# A minibinder against a Cohnella SRPBCC protein

The starting design was a helical minibinder of 72 residues that lay against an SRPBCC domain-containing protein from Cohnella. All structures here were computer models, and effects on binding were predicted by scoring their interfaces, never measured.

Target sequence: MANQASNEMVTTVGELDLVMERTFDAPQELVFKVFTEAEHVARWWAPLPYTIPVCKIDLRPGGIWHYCMRSLEGEVQWVRSVYSEIVRPERVSYSSLFSDENAVPNDMIPEQFWTVKIFDVDGKTRLVSQIKYESPEALKLTLDMGMREGYAEALNNLAGYLKELQ

Starting binder sequence: SEEEKALEELREIFRKYREGEISPEEFLRKLEEISANSPAIRKLYEALKFFERYGYMPGFDRLIERFLEENQ

Backbone model:
């Protein structure tokens, strides 16, 4: 039998990046769809108890992904991402910064440079997320703020959401 | 100015928080109040709320310190 650890989160911290890998019981095309279509992203991307009341995606190189997370108390934090590479159905790359409601970015947290790779493995999906930072200090700050734990929870939400869709 | 007063107040509540005079929860409540008078502090508050779920992770203090250094 194949390694049961295939569903475990595997995390590697390099000098300038964080790599998080996980297998999902869903086809590659479905995982790509739910990662790139706004109505789906809004359902899983935010760690509980946060919600995403606004999520807009222009899925093309240079296109903007602009969304907000809303707390239980009603406070919001906007995020602006800019896509750089889209290779359907296997890869998407983008950079992210905090922003305001008009997508004007700021530098409150370090910029994150994402590459998400989506591999078909015998009808299931191996998802590899690489997040690069401009310096070891930026990486350390982001890890100290709980980025790894937050994304791990988002990927748990994704697993549950994928089951709902099937 | 209103911004300068808000920054001075932030430094004082952060000192109290770091010295254990106020709780993390009380710090965030006071930060929210201060943020009404400073767009920059409002952005800080919103960033901290984004990470609040994980408690006051080690990076929380570092983010506040970075903010204060940049707004001297």
């Amino acid at each position: 039998m194949a390694n049961q650890a295939s569903n475990e989160m595997v995390t590697t911290v390099g000098e300038l990046d964080l790599v998080m890998e996980r297998t999902f019981d869903a086809p590659q095309e479905l995982v790509f769809k739910v990662f790139t279509e706004a109505e789906h992203v809004a359902r899983w991307w935010a760690p509980l108890p946060y919600t995403i009341p606004v999520c807009k995606i222009d899925l093309r190189p240079g296109g903007i992904w602009h969304y907000c997370m809303r707390s239980l108390e009603g406070e919001v934090q906007w995020v602006r991402s800019v896509y750089s590479e889209i290779v359907r159905p296997e890869r998407v790359s983008y950079s992210s910064l905090f922003s305001d409601e008009n997508a004007v970015p700021n530098d409150m947290i370090p910029e994150q440079f994402w590459t998400v790779k989506i591999f078909d493995v015998d009808g299931k999906t191996r998802l590899v997320s690489q997040i690069k930072y401009e310096s070891p200090e930026a990486l350390k700050l982001t890890l100290d703020m709980g980025m790894r734990e937050g994304y791990a929870e988002a990927l748990n939400n994704l697993a549950g959401y994928l089951k709902e869709l099937q | 100015s209103e911004e300068e007063k808000a920054l001075e107040e932030l430094r004082e509540i952060f000192r109290k928080y770091r010295e254990g005079e106020i709780s993390p929860e009380e710090f965030l409540r006071k930060l929210e109040e201060i943020s009404a008078n400073s767009p920059a502090i409002r952005k800080l508050y919103e960033a901290l709320k984004f990470f609040e779920r994980y408690g006051y992770m080690p990076g929380f203090d570092r983010l506040i310190e970075r903010f204060l250094e940049e707004n001297q």

The binder met the target mainly through helix 3, helix 4 and the loop joining them. In helix 3, A47, F50 and F51 gathered around the target's F98. The loop reached the target helix bearing E149 and E153, while helix 4 ran past the target's M108, L141 and D144. Each candidate was compared with the parent sequence, the best design up to that point.

## Helix 3, helix 4 and the connecting loop

The first candidate combined E52Y and R62K, and was far inferior by the score. The binder's E52 had made no lasting contact, whereas R62 had lain against the target's L141 and formed a salt bridge with D144. Lysine keeps the charge but has less reach and fewer hydrogen-bond donors. That may have mattered, although the tyrosine could also have been responsible.

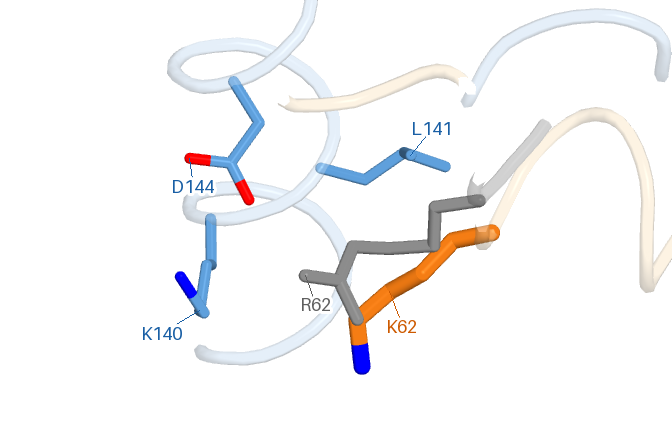
R62K beside the target's K140, L141 and D144, with the old side chain gray, the new one orange and target residues blue. The close-ups each come from a single predicted structure, whose polar contacts are dashed; the text follows the consensus of the predictions, so the two can differ.

L48G with R66K was predicted to diminish binding sharply. L48 had only grazed the target's M145, while R66 had hydrogen-bonded to the backbone of the target's D107 and M108. The variant could not be placed reliably. Glycine may have loosened helix 3, or lysine may have failed to replace arginine's spread of donors.

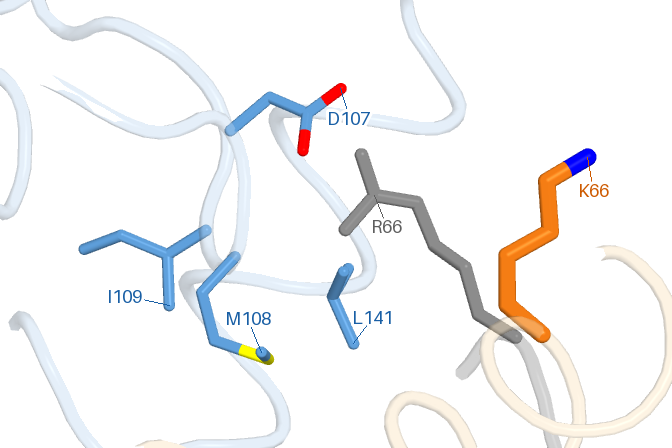
R66K, overlaid on the earlier pose, near the target's D107, M108, I109 and L141.

Pairing L44M with Y54T was predicted to be very harmful. L44 had rested on the target's M108. Y54 had covered the target's E149 and G150 and hydrogen-bonded to the G150 backbone. Glycine leaves a helix surface open to a flat ring, which the short threonine probably could not replace, though neither change was tested alone.

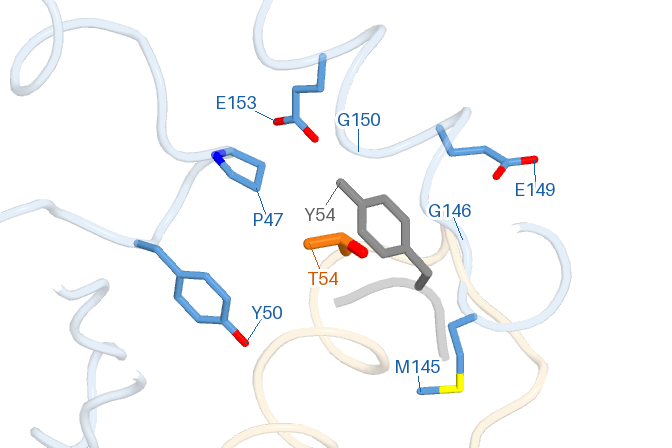
Y54T, overlaid on the earlier pose, with target residues including E149, G150 and E153.

G59K alone gave a candidate far inferior by the score. G59, at the start of helix 4, had made a backbone-to-backbone hydrogen bond with the target's D144. So close an approach presumably left little room for a side chain, and no dependable binding arrangement emerged with lysine.

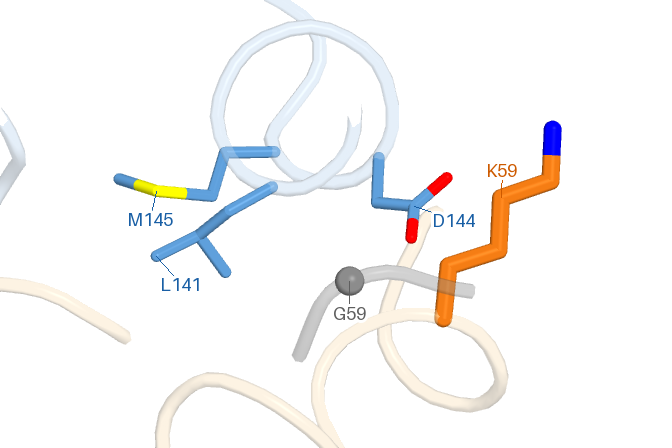
G59K next to the target's L141, D144 and M145.

A large drop in binding was predicted for F50V. The binder's phenylalanine had spanned M69, Q77 and F98 on the target's strands. Valine is also hydrophobic, but it is much smaller and less comfortable in a helix, so it probably left that surface uncovered.

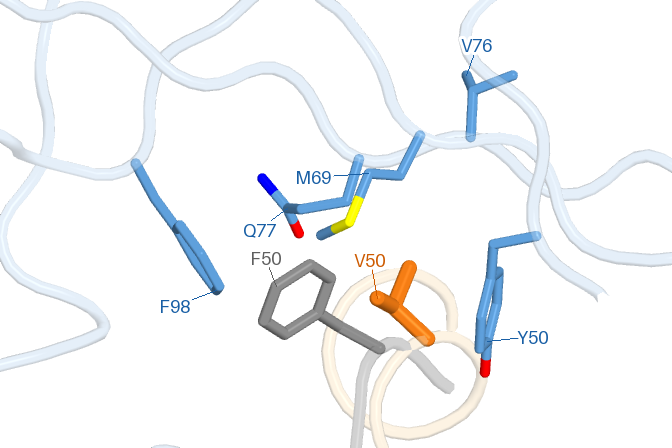
F50V facing the target's Y50, M69, V76, Q77 and F98.

The candidate carrying A47S and E70D was inferior by the score, and its placement was uncertain. A47 had sat against the target's F98, where a polar hydroxyl might be poorly accommodated. E70 had been near the target's negatively charged D107, and aspartate preserved that like-charge pairing.

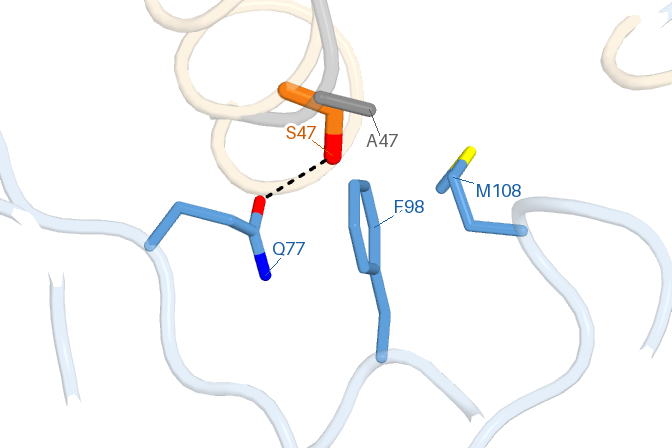
A47S among the target's Q77, F98 and M108.

Together, F50L and F60Y were predicted to be strongly harmful. F60 had only brushed the target's M145, so its contacts said little about an added hydroxyl. Leucine at binder position 50, like valine before it, removed the ring lying on the target's strands. Both results fitted a need for a broad aromatic side chain, although F60Y may have contributed.

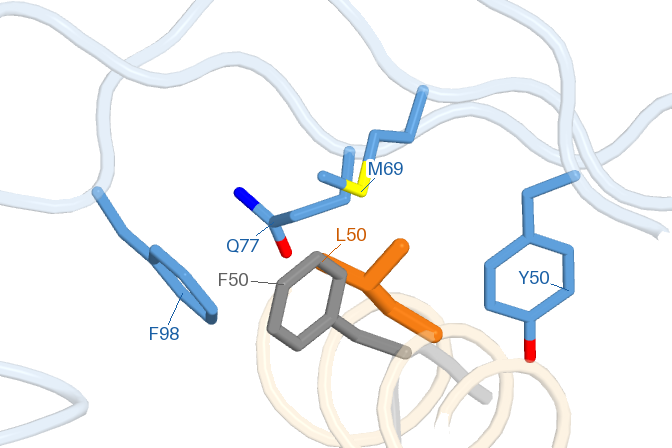
F50L, overlaid on the earlier pose, with the target's Y50, M69, Q77 and F98.

G59S with F60L was also predicted to diminish binding greatly. Even serine's small side chain might have crowded the backbone contact with the target's D144, in keeping with G59K. Alternatively, losing the F60 ring could have disturbed the binder's own packing.

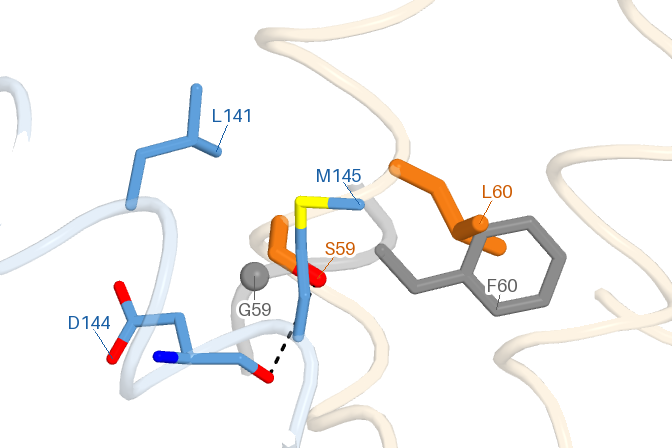
G59S and F60L near the target's L141, D144 and M145.

Changing K49I and L63M together left the binder far inferior by the score. K49 had hydrogen-bonded to the target's Y50 through a backbone contact, and L63 had nestled against the target's M108 and L141. Isoleucine adds a branch beside the helix backbone, while methionine trades leucine's compact shape for flexibility. With no trustworthy model of the complex, the cause stayed open.

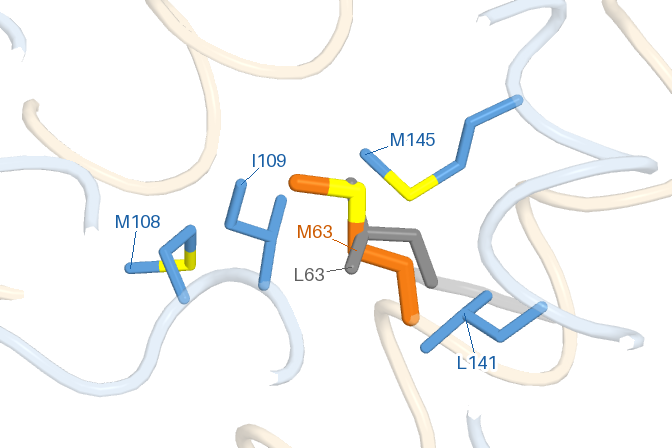
L63M beside the target's M108, I109, L141 and M145.

For L44F with R66K, the predicted harm was again large. Phenylalanine put a bulkier group where L44 had met the target's M108. R66K had now featured in two much poorer candidates, which suggested, without isolating the effect, that arginine better suited the backbone carbonyls of the target's D107 and M108.

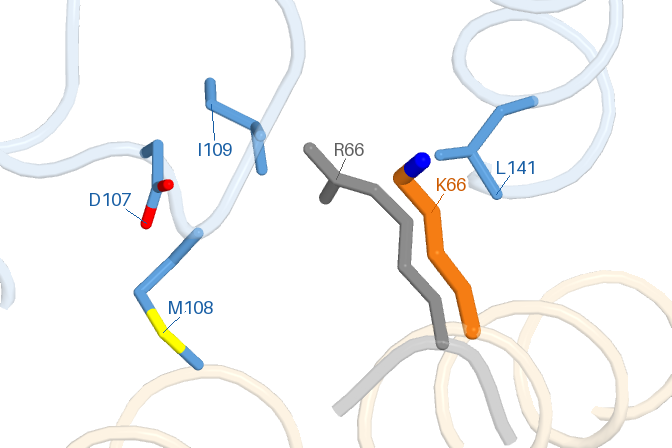
R66K with the target's D107, M108, I109 and L141.

## The rim and the aromatic center

E32M was predicted to be harmless, leaving binding about the same. In helix 2, E32 had sat near the target's E75, another negative charge. Methionine removed that pairing but found no stable contact of its own, so the repulsion was probably minor. The parent sequence kept E32.

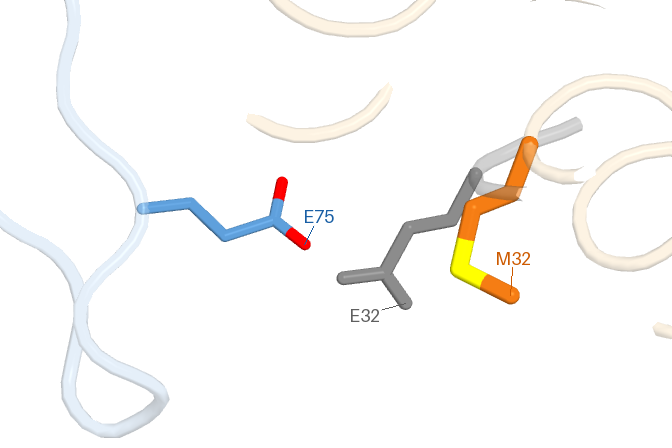
E32M near the target's E75.

The candidate with P39K and Y56R was superior by the score and became the parent sequence. Neither position touched the target consistently, before or after, and the binder's R62 lost both its salt bridge to the target's D144 and its proximity to K140. The contacts did not clearly explain the gain. Added positive charge may have suited the many acidic residues around the site.

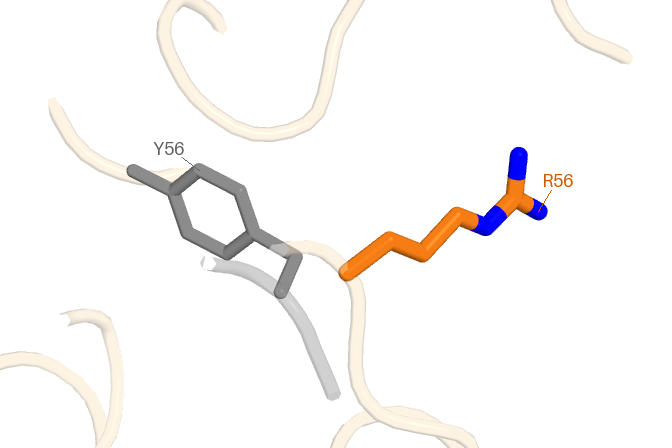
Y56R, with no target residue close enough to be drawn.

F51E was predicted to diminish binding severely. The binder's F51 had been lodged among the target's F98, I109 and M145. Burying a carboxylate in such an oily patch means stripping away its water without supplying a charged partner, which likely explained why no convincing complex was found.

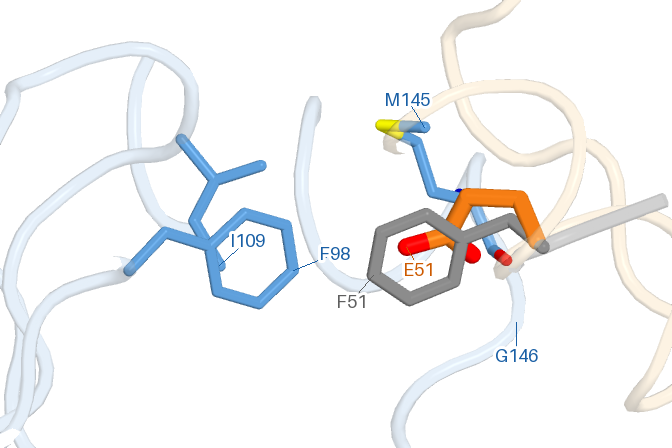
F51E, overlaid on the earlier pose, among the target's F98, I109, M145 and G146.

K43E was predicted to boost binding and was carried forward. Lysine had only skimmed the target's N106 and M108, whereas glutamate settled against both, despite lying near the target's acidic D100. Meanwhile, the binder's K39 gained a salt bridge with D100, and A47 gained a backbone hydrogen bond with the target's Q77. Removing a neighboring positive charge may have helped K39 reach its partner, so one change apparently improved the seating of helix 3.

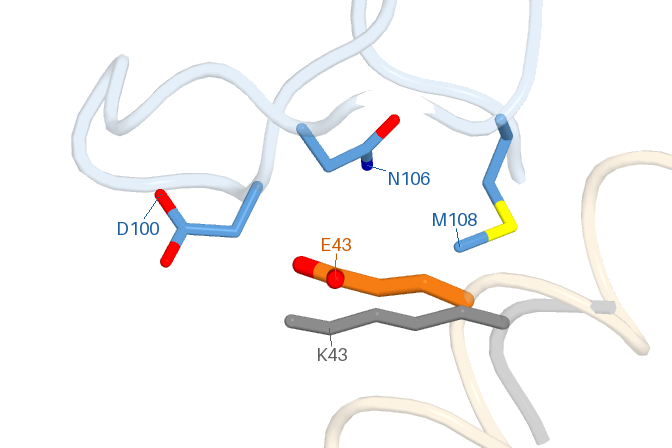
K43E beside the target's D100, N106 and M108.

## Along the target's strands and the M108 loop

L44M combined with E46F was far inferior by the score. Methionine kept leucine's contact with the target's M108, but the binder's E43 lost its own. E46 had been at the fringe of the target's V76 and Q77, and phenylalanine instead lay against the target's E75. A hydrophobic ring is a poor partner for a carboxylate, though L44M, seen in a second much poorer candidate, was also suspect.

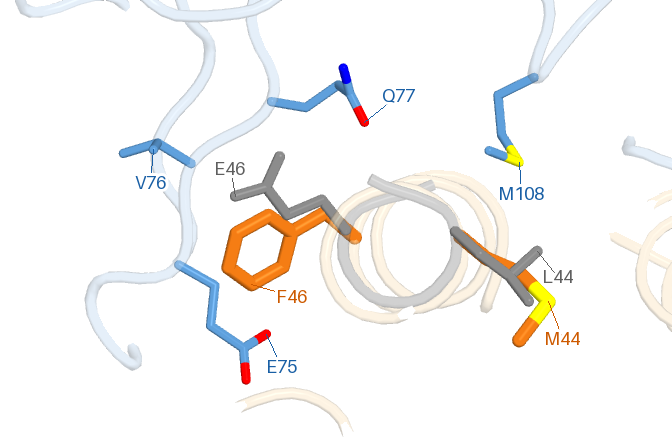
E46F and L44M with the target's E75, V76, Q77 and M108.

A47G with F51L was predicted to be highly harmful. In the parent sequence, A47 touched the target's F98 and M108, and F51 filled the space between the target's F98, I109 and M145. Both changes removed hydrophobic bulk around F98, and glycine also tends to destabilize helices. Either could account for the lack of a well-defined complex.

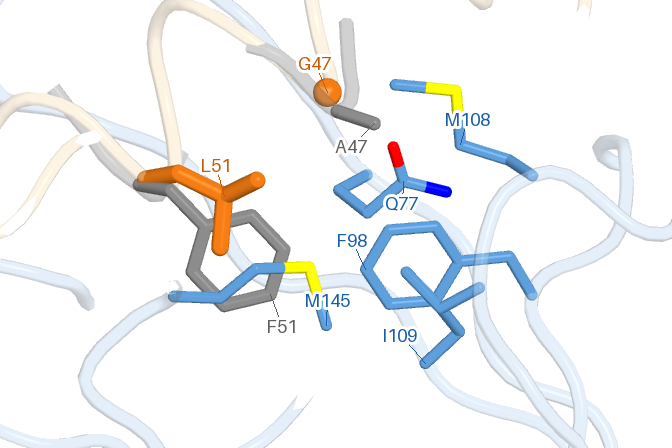
F51L and A47G near the target's Q77, F98, M108, I109 and M145.

On its own, L63Y was predicted to diminish binding substantially. L63 was by then resting on the target's M145. The larger, more polar tyrosine may have required helix 4 to sit differently, but the variant's position was too uncertain to confirm this.

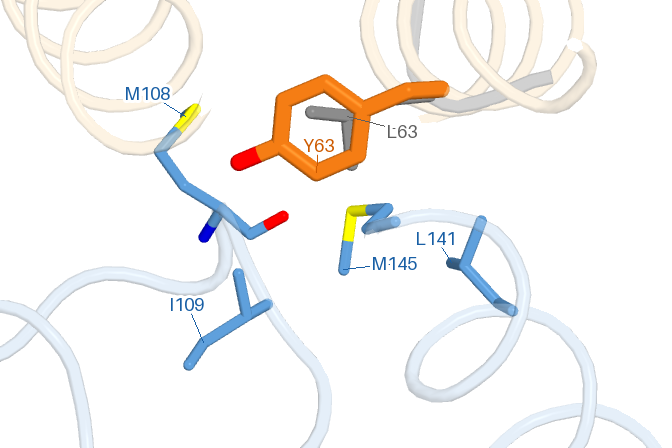
L63Y, overlaid on the earlier pose, beside the target's M108, I109, L141 and M145.

E46Q and E70K together were predicted to be helpful, and both entered the parent sequence. Glutamine, like the glutamate before it, made only glancing contact with the target's V76 and Q77. K70 replaced a like-charge pairing with a salt bridge to the target's D107 and also hydrogen-bonded to its backbone. That was the more visible explanation, although neutralizing position 46 may have helped too. The gain came even though the binder's E43 lost contact with the target's M108.

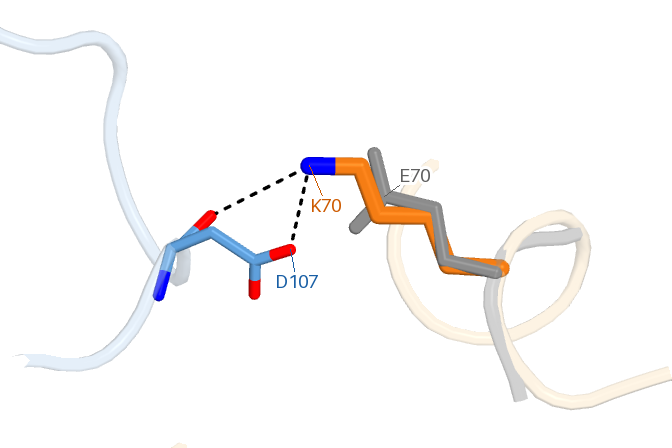
E70K next to the target's D107.

The candidate pairing Y54L with L63Y was inferior by the score. Y54 had lain across the target's G146, E149 and G150, whereas leucine touched the target's P47 instead. Y63 did fit here, contacting the target's M108, L141 and M145 and hydrogen-bonding to the M108 backbone, while the binder's E43 regained its M108 contact. These additions apparently did not make up for leaving the target helix uncovered, or for any strain from the tyrosine.

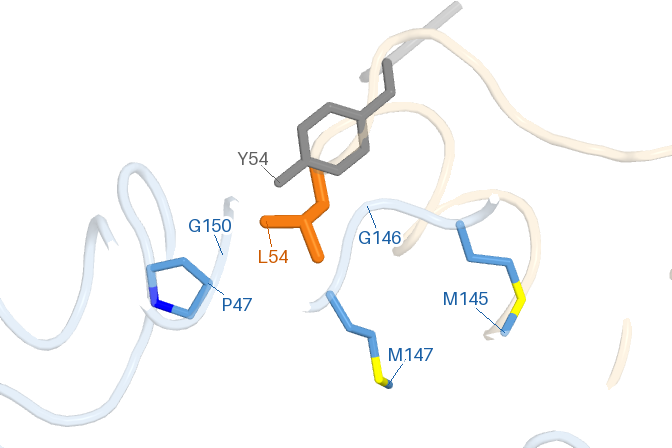
Y54L, with the old binder overlaid on the new pose, near the target's P47, M145, G146, M147 and G150.

## The interface as a whole

The best design carried P39K, K43E, E46Q, Y56R and E70K. It was far superior to the start by the score, and its interface was modelled with confidence.

Final binder sequence: SEEEKALEELREIFRKYREGEISPEEFLRKLEEISANSKAIRELYQALKFFERYGRMPGFDRLIERFLEKNQ

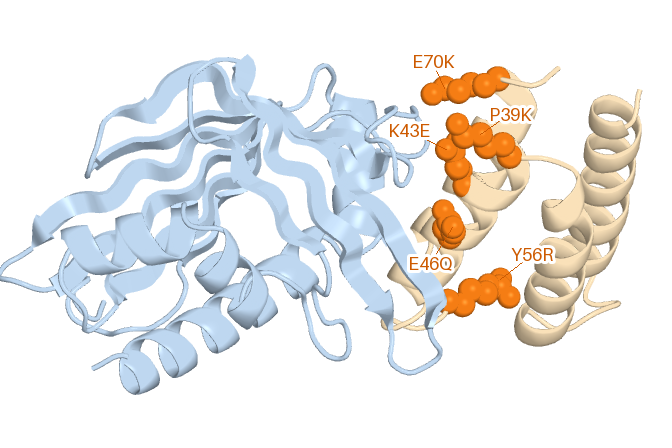
The final complex, with the target pale blue, the binder pale orange and side chains that differ from the start as orange spheres.

The predictions favored keeping the hydrophobic center and adjusting the polar rim. The clearest preferences, supported by single changes, were binder F50 on the target's strands, F51 among the target's F98, I109 and M145, G59 against the target's D144, and L63 beside the target's M145. Paired changes gave weaker support for a small A47, leucine at 44, an aromatic Y54 over the target's G150, and arginines at 62 and 66.

At the rim, the models favored binder lysines at 39 and 70 facing the target's D100 and D107, with E43 beside the target's N106 and a neutral, polar residue at 46. Of these changes, only K43E was tested alone. The predictions argued against shrinking the central rings, burying a charge at 51, adding a side chain at 59 or enlarging L63, and showed that extra contacts did not guarantee a better candidate.